The starting design was a 76-residue helical minibinder directed against a glycoside hydrolase family 3 C-terminal domain-containing protein from Streptomycetaceae. Its second and third helices lay across a largely helical face of the target and reached the adjoining loops. All structures and binding outcomes described here came from computation, not from experiment.

Target sequence: MPDRDPHAVVLLTNRTSSRISTSGGPALPLRDALRVYTEHLDIGVAARYATVVSDLADADVALLRLPEEHADAELDRIVDIAASVPTVAVIDLYRPAAVADLVGYCAALLGTRGADDEGVLDVVFGRYAPAGRLVDALPADAEPLFETGHGLSY

Starting binder sequence: ATALEEAEELRRYFKAGGLSDAELAEIRDRIVGLFRYMNRQGELSPSDREAKRIASELLQEVMAVIFARRRAAKKR

The two are predicted to dock like this:
């Protein structure tokens, strides 16, 4: 399975953000001139796309790839980040968690089914348009926020 | 003092306008407090869900102003 398949990445929300878009359009794709704070993305890989900073105070945008099994445990910290800088989150679609919370905090929300960091970053920075669509509603076992077949593109 | 009353008060405070950087930071910090409260609840009541909706929209608006002012200050 190719790790850089843009069908492995689903764009769930993409808010209008004048804070990081010069045109006043959607937050994604990110411009490569932005300074990016990252979590759970290989820094060397991310550095191929934009300037990576280690301090939120230096960042124009935060890009958080959330752990597959533990997104709920970090909600307080994630909201602190989102209150400091426009935030893009990437969740694991095999074990999606905190979807409603992340929609509320974040400028954009992506889901992945096993994409590697380059596959995620190719979509985030617009090298590929996201082509993925949900195969299950989110959340699957309650009133869904997103229906089967949902997926935004550029 | 319910979460909904706090969210509505913060929205009124922000929309009144004429806010200093310190007042914007206060509103942002109180919005974060609302999210922290709601993160500790299990199932949210209807009023807590409405508070969350208001807080989510308000956070985006407040942060847009904070960042616009930061950008303007750097140009000076």
């Amino acid at each position: 399975m190719p790790d850089r398949d843009p069908h492995a990445v689903v764009l769930l929300t993409n808010r209008t953000s004048s804070r990081i878009s010069t045109s006043g359009g959607p937050a994604l794709p990110l411009r490569d001139a932005l300074r990016v704070y990252t979590e759970h993305l290989d820094i060397g890989v991310a550095a191929r796309y934009a300037t990576v900073v280690s301090d939120l105070a230096d960042a124009d945008v935060a890009l958080l790839r959330l752990p597959e099994e533990h997104a709920d445990a970090e909600l307080d910290r994630i909201v602190d980040i989102a209150a400091s800088v426009p935030t893009v989150a990437v969740i694991d679609l095999y074990r999606p968690a905190a979807v409603a919370d992340l929609v509320g905090y974040c400028a954009a929300l992506l889901g992945t089914r096993g994409a590697d960091d380059e596959g995620v970053l190719d979509v985030v920075f617009g090298r590929y348009a996201p082509a993925g669509r949900l195969v299950d509603a989110l959340p699957a076992d309650a009133e869904p926020l997103f229906e089967t077949g949902h997926g935004l593109s550029y | 003092a319910t979460a909904l009353e706090e969210a509505e008060e913060l929205r009124r405070y922000f929309k009144a306008g004429g806010l200093s950087d310190a007042e914007l930071a206060e509103i942002r910090d109180r919005i974060v407090g609302l999210f922290r409260y709601m993160n500790r609840q299990g199932e949210l009541s209807p009023s807590d869900r409405e508070a969350k909706r208001i807080a989510s929209e308000l956070l985006q608006e407040v942060m847009a102003v904070i960042f616009a002012r930061r950008r303007a200050a750097k140009k000076r």

On binder helix 2, Arg36, Asn39 and Arg40 faced an acidic patch formed by target Asp76 and Asp80, while Phe35 rested against target Val79 and Tyr105. On helix 3, Lys52 paired with target Asp101, Leu59 and Met63 covered target Ala83, and Phe67 met target Arg19. Each candidate was compared with the parent sequence, meaning the best design up to that point. Residues belong to the binder unless labelled as the target's.

The first candidate was Arg28Ala + Asn39Met + Lys52Tyr. Arg28 had leaned on target Ala83, Asn39 had touched target Leu75 and hydrogen-bonded to target Asp76 and Tyr105, and Lys52 had formed a salt bridge with target Asp101. Predicted binding was reduced, and the binder could not be placed reliably. The loss of polar partners for two aspartates may have contributed, although the three effects could not be separated.

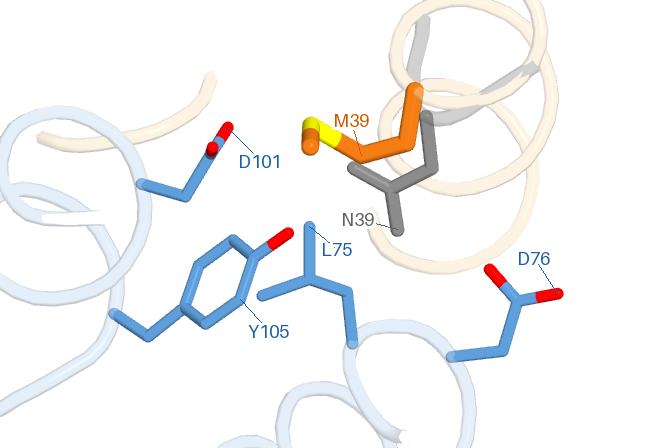
Asn39Met overlaid on the parent pose near target Leu75, Asp76, Asp101 and Tyr105, with the old side chain in gray, the new one in orange and target residues in blue. Here and below, any dashes link polar atoms that lie close in one sampled model; a bond that most other predictions lack is treated as absent in the text.

Val32Leu + Arg36Lys altered a valine that grazed target Val79, Asp80 and Ala83, and an arginine that formed salt bridges with target Asp76 and Asp80. The modelled interaction got weaker. No dependable binding arrangement emerged, so contacts offered no explanation, and the starting design remained the parent sequence.

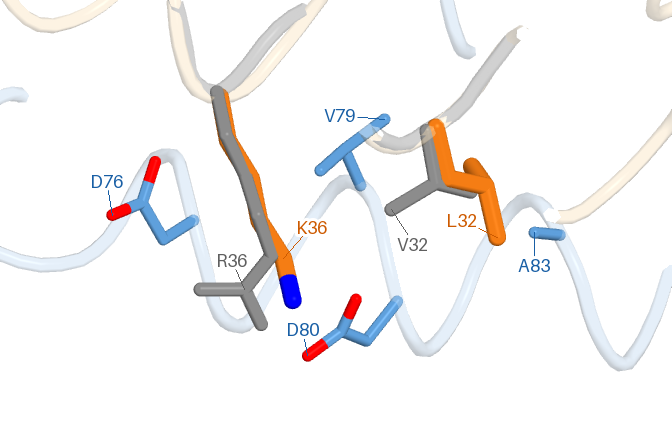
Val32Leu + Arg36Lys overlaid on the parent pose, with target Asp76, Val79, Asp80 and Ala83.

Arg36Lys was next made alone, replacing the same arginine between target Asp76 and Asp80. Predicted binding was greatly improved, and this candidate became the parent sequence. Lys36 kept the salt bridge to target Asp80 and still lay against target Asp76, though it no longer paired with that charge. Elsewhere, Phe35 reached target Gly104, Lys52 hydrogen-bonded to the backbone of target Ala100, and Ser56 bonded to target Arg15, while some contacts of Lys52, Gln60 and Met63 were lost. The smaller charged group may have let both helices settle more comfortably. The comparison also identified Val32Leu as the harmful part of the preceding pair, suggesting limited room at position 32.

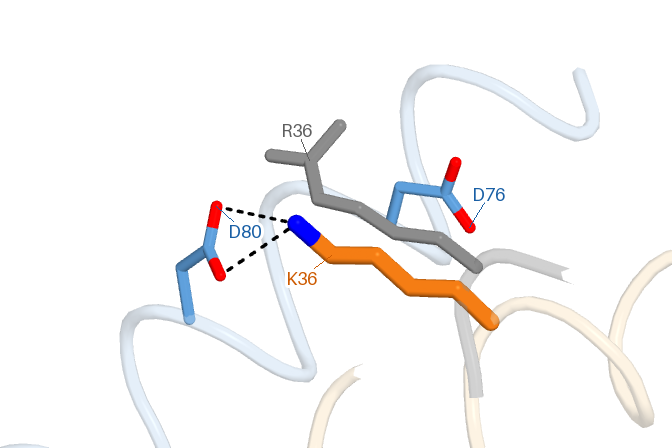
Arg36Lys beside target Asp76 and Asp80.

In Lys36Arg + Arg40His + Ala64Gln, the replaced lysine had paired with target Asp80, the arginine had paired with target Asp76, and the alanine had only skimmed target Ser18 and Arg19. The combination was computed to be strongly unfavorable. Arg36 again bridged both aspartates, His40 hydrogen-bonded to target Asp76, and Gln64 bonded to the backbone of target Thr16, but the contacts gained with Lys36 disappeared. The reversion probably accounted for part of the loss, and trading a salt bridge for a hydrogen bond at position 40 may have added to it.

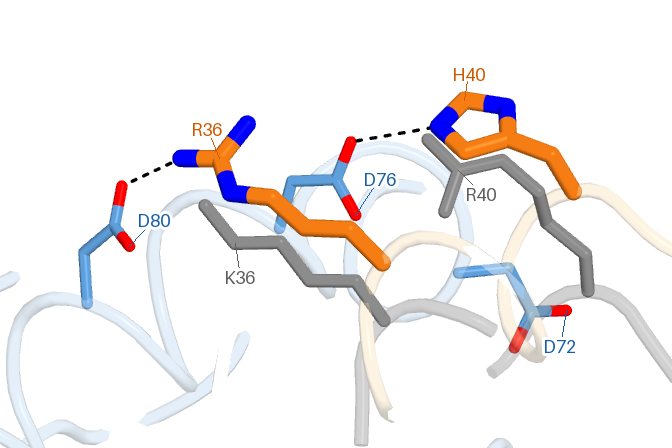
Lys36Arg and Arg40His with target Asp72, Asp76 and Asp80.

Asn39Leu + Arg70Gln changed the asparagine that bonded to target Asp76 and Tyr105, together with an arginine that had no consistent partner. This pair was predicted to destabilize the complex markedly. Leu39 made contact with target Leu75 and Asp101 but could form no side-chain hydrogen bonds, and the contacts that had accompanied Lys36 were again lost. A bulky, wholly nonpolar group may have been poorly suited to a site flanked by carboxylates.

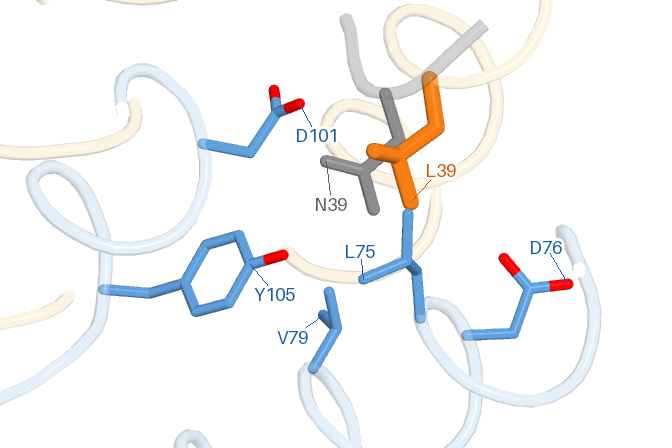
Asn39Leu among target Leu75, Asp76, Val79, Asp101 and Tyr105.

Another candidate carried Arg28Met + Val32Phe + Arg70Leu. In the parent sequence, Arg28 rested on target Ala83 and Val32 on target Val79, while Arg70 made no lasting contact. The modelled interaction became much weaker, with no well-defined pose. Crowding by the ring at position 32 would be consistent with the leucine result there, although the other substitutions could also have contributed.

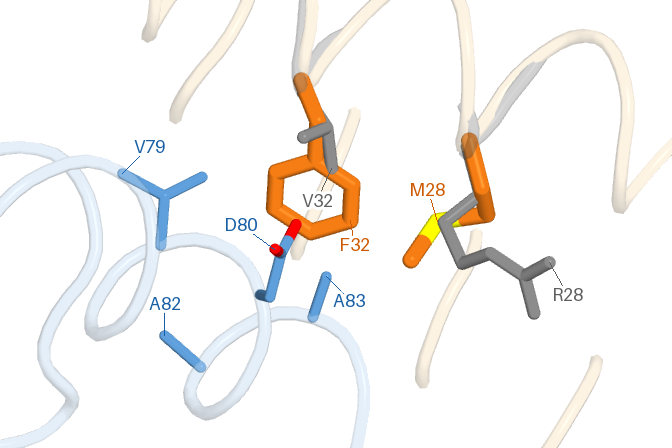
Val32Phe and Arg28Met overlaid on the parent pose, with target Val79, Asp80, Ala82 and Ala83.

Phe35Pro + Arg40Gly replaced the ring lying against target Val79, Gly104 and Tyr105 and the arginine paired with target Asp76. The substitutions were predicted to be severely damaging, and the position of the binder became uncertain. Proline interrupts helical hydrogen bonding and glycine loosens the backbone, so helix 2 probably suffered in addition to losing these side chains.

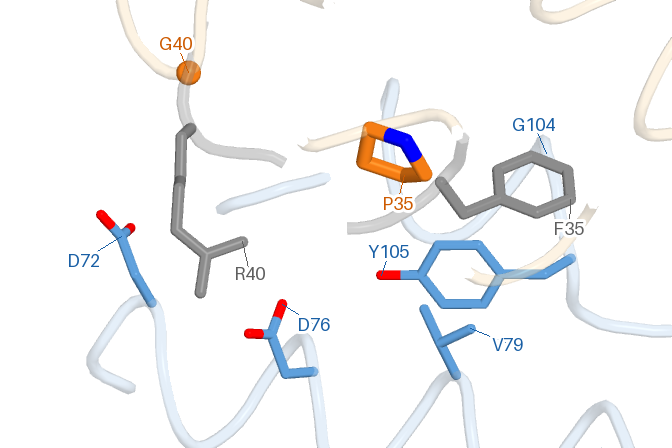
Phe35Pro + Arg40Gly overlaid on the parent pose, with target Asp72, Asp76, Val79, Gly104 and Tyr105.

Lys36Arg + Asn39Arg + Ser56Arg involved both contacting helices. Lys36 and Asn39 had engaged the acidic patch, and Ser56 had hydrogen-bonded to target Arg15 and the backbone of target Gly104. Predicted binding fell sharply, and no trustworthy complex was obtained. Added positive charge was evidently not sufficient on this acidic surface, perhaps because arginine was too large for these sites.

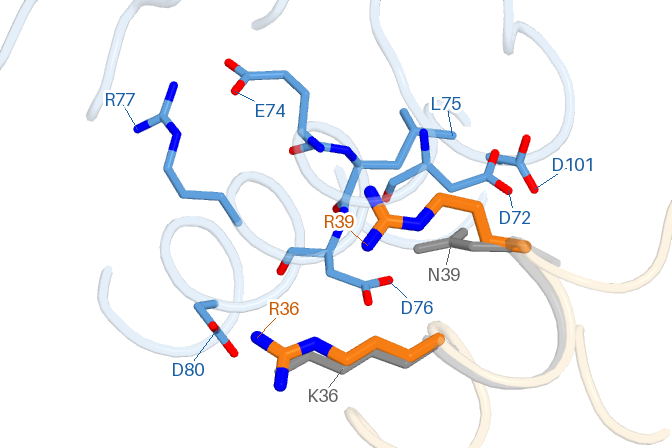
Asn39Arg and Lys36Arg overlaid on the parent pose, near target Asp72, Leu75, Asp76, Asp80 and Asp101.

Lys36Arg + Gln60Lys exchanged the partner of target Asp80 and a glutamine lying against target Arg15. The pair was computed to be highly unfavorable and gave no reliable pose. Arginine had already ranked well below lysine at position 36, so any further cost from placing Lys60 near the positive charge of target Arg15 could not be established.

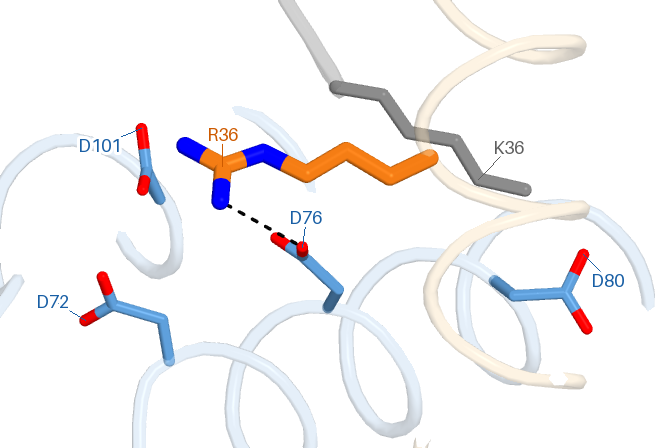
Lys36Arg with target Asp72, Asp76, Asp80 and Asp101.

Gln60Gly + Arg70Gln changed that same glutamine beside target Arg15, along with the unpartnered Arg70. The modelled interaction got stronger, and both substitutions were carried forward. The binder shifted, leaving Gly60 in faint contact with target Gly104 and Tyr105 and Gln70 hydrogen-bonded to target Arg19. Leu59 now met target Tyr105, and Phe35 and Ser56 reached target Asp101, while a few contacts lapsed, including that between Asn39 and target Leu75. Removing the side chain at position 60 may have allowed helix 3 to reseat. Gln70 had found no steady partner when combined with Asn39Leu, so its new bond probably depended on the shift, but neither substitution was tested alone.

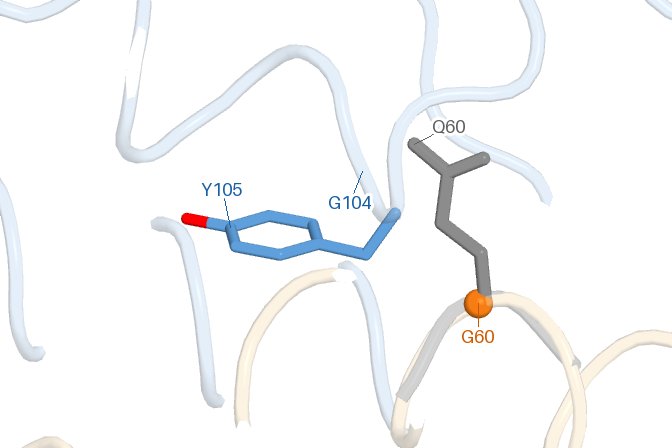
Gln60Gly near target Gly104 and Tyr105, with the earlier binder overlaid on the new pose.

The single substitution Asn39Asp altered a side chain that, in the new parent sequence, hydrogen-bonded to target Asp76. It was predicted to destabilize the complex greatly, and no convincing pose remained. Because aspartate and asparagine are almost the same size, the likely cause was the negative charge introduced next to target Asp76 and Asp72.

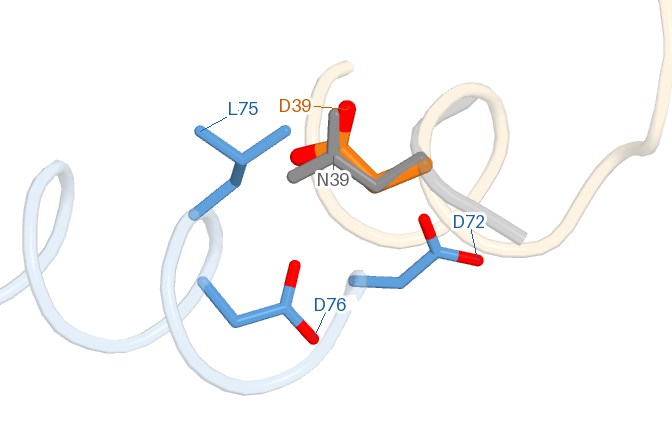
Asn39Asp overlaid on the parent pose, with target Asp72, Leu75 and Asp76.

Phe35Ile + Asn39Thr + Lys52Arg followed. Phe35 had contacted target Val79, Asp101 and Tyr105, Asn39 had bonded to target Asp76, and Lys52 had paired with target Asp101. The set was predicted to be advantageous and entered the parent sequence. Ile35 retained contact with target Val79 and Tyr105, Thr39 sat against target Asp72 and Leu75, and Arg52 lay along target Asp101 while preserving the salt bridge. Ser56 now bonded to the side chain of that aspartate instead of its backbone and also touched target Tyr105. Compact, branched residues on helix 2 may have permitted a closer fit, though no single substitution could be credited. The hydrogen bond from position 39 to target Asp76 appeared dispensable in this setting.

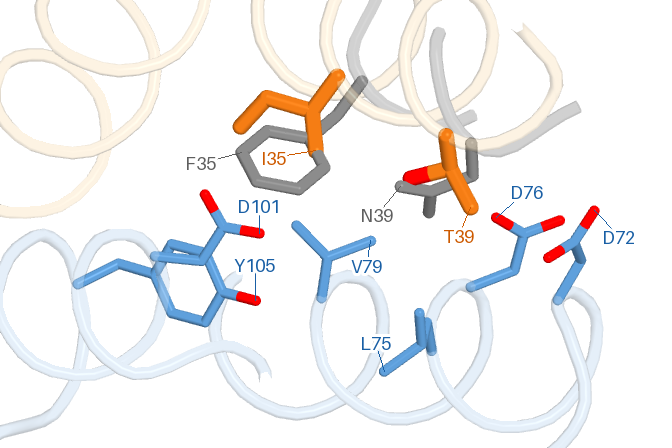
Phe35Ile and Asn39Thr with target Asp72, Leu75, Asp76, Val79, Asp101 and Tyr105.

In Val32Tyr + Lys36Arg + Glu57His, the original valine and lysine had both touched target Val79, the lysine had also engaged target Asp76 and Asp80, and the glutamate had just reached target Gly104. Predicted binding was much reduced, without a clear docking geometry. The result agreed with the earlier penalties for a larger residue at position 32 and arginine at position 36, and left the effect of His57 unresolved.

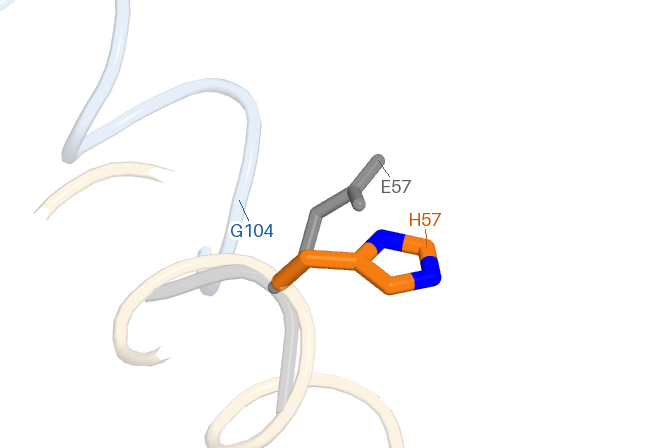
Glu57His overlaid on the parent pose beside target Gly104.

Arg52Trp + Phe67Glu + Ala68Gly spanned helix 3. Arg52 had paired with target Asp101, Phe67 had nestled among target Arg19, Ser84, Val85 and Pro86, and Ala68 had brushed target Ser18. The modelled interaction got far weaker, and the binder had no assured placement. Loss of the salt bridge, loss of the aromatic packing and a more flexible helix were all plausible contributors.

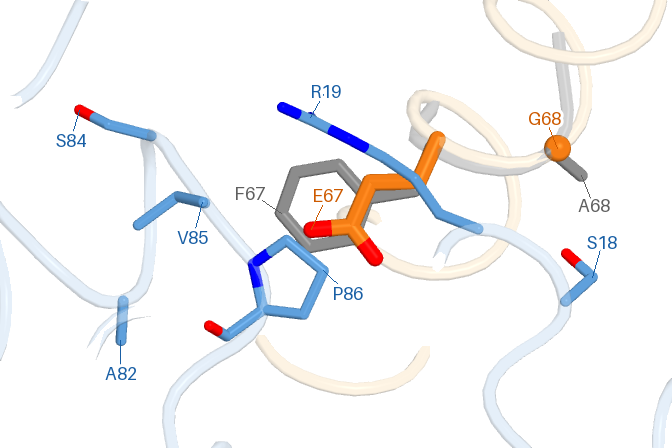
Phe67Glu and Ala68Gly overlaid on the parent pose, near target Ser18, Arg19, Ser84, Val85 and Pro86.

Lys36Arg + Arg52Lys + Ser56Glu replaced the lysine paired with target Asp80 and the arginine and serine that together held target Asp101. This candidate was computed to be very unfavorable and could not be positioned with confidence. Beyond the expected cost of Arg36, Glu56 would have brought a longer, negatively charged side chain close to target Asp101.

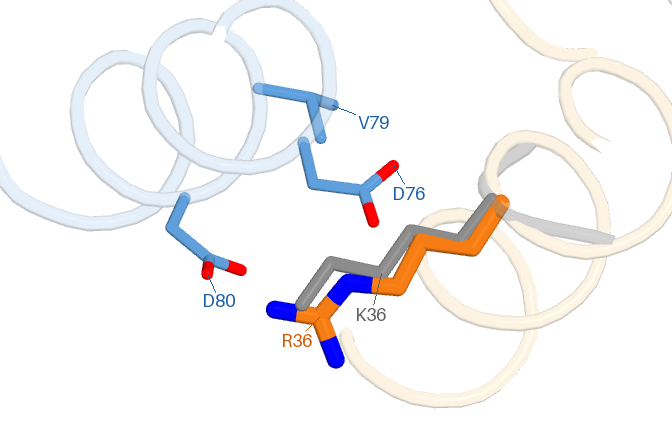
Lys36Arg overlaid on the parent pose, with target Asp76, Val79 and Asp80.

Ser56Glu + Met63Ile changed the serine contacting target Asp101 and Tyr105 and the methionine covering target Ala83. The pair was predicted to be highly damaging, again with no reliable pose. Since Lys36 was retained, the result added support for repulsion or crowding by Glu56, although the shorter, branched Ile63 might also have fitted poorly.

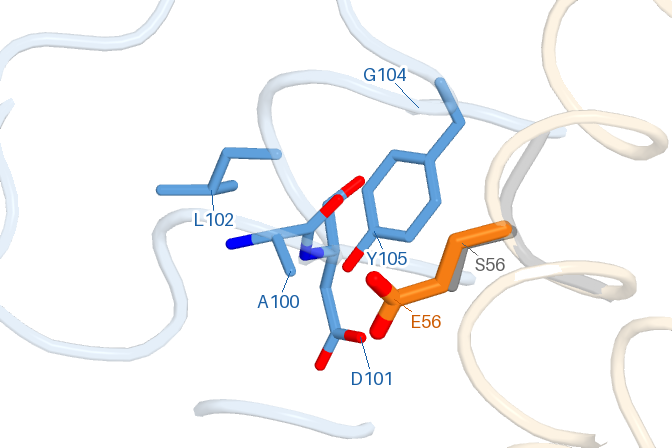
Ser56Glu overlaid on the parent pose, with target Ala100, Asp101, Leu102, Gly104 and Tyr105.

The best design overall carried Phe35Ile + Arg36Lys + Asn39Thr + Lys52Arg + Gln60Gly + Arg70Gln. Its predicted binding was far better than that of the starting design, and its interface was modelled with confidence.

Final binder sequence: ATALEEAEELRRYFKAGGLSDAELAEIRDRIVGLIKYMTRQGELSPSDREARRIASELLGEVMAVIFARQRAAKKR

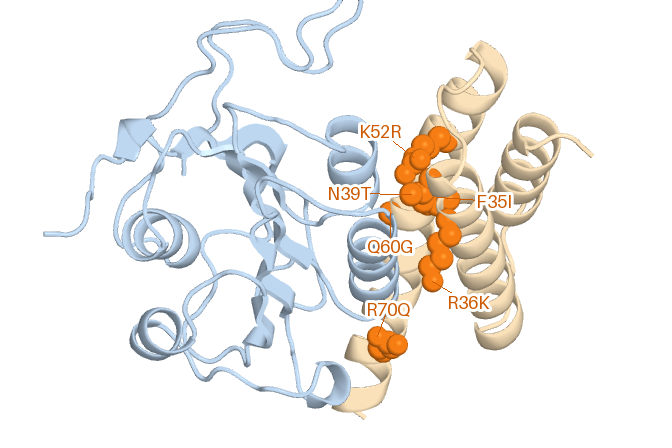
The whole final complex, with the target in pale blue, the binder in pale orange and the side chains that differ from the start as orange spheres.

Taken together, the predictions favored a binder that covered target Val79, Ala83 and Tyr105 with closely fitting nonpolar groups and placed basic residues at the surrounding aspartates. On helix 2, this meant a small valine at position 32, a hydrophobic residue such as isoleucine at 35, lysine facing target Asp80 at 36, a compact neutral residue such as threonine at 39, and arginine facing target Asp76 at 40. On helix 3, the favored design held target Asp101 with a basic residue at 52 and a small hydrogen-bond donor at 56, kept hydrophobic side chains at 59 and 63 and an aromatic ring at 67, and combined glycine at 60 with Gln70, which joined Arg71 in bonding to the loop around target Arg19.

The clearest features to avoid, each isolated by a single-residue comparison, were arginine at position 36, aspartate at 39 and the larger leucine at 32. With less certainty, because the substitutions came in groups, the predictions also disfavored aromatic rings at 32, bulky residues at 39, long charged residues at 56, helix-breaking residues at 35 and 40, and removal of the charge at 52 or the ring at 67.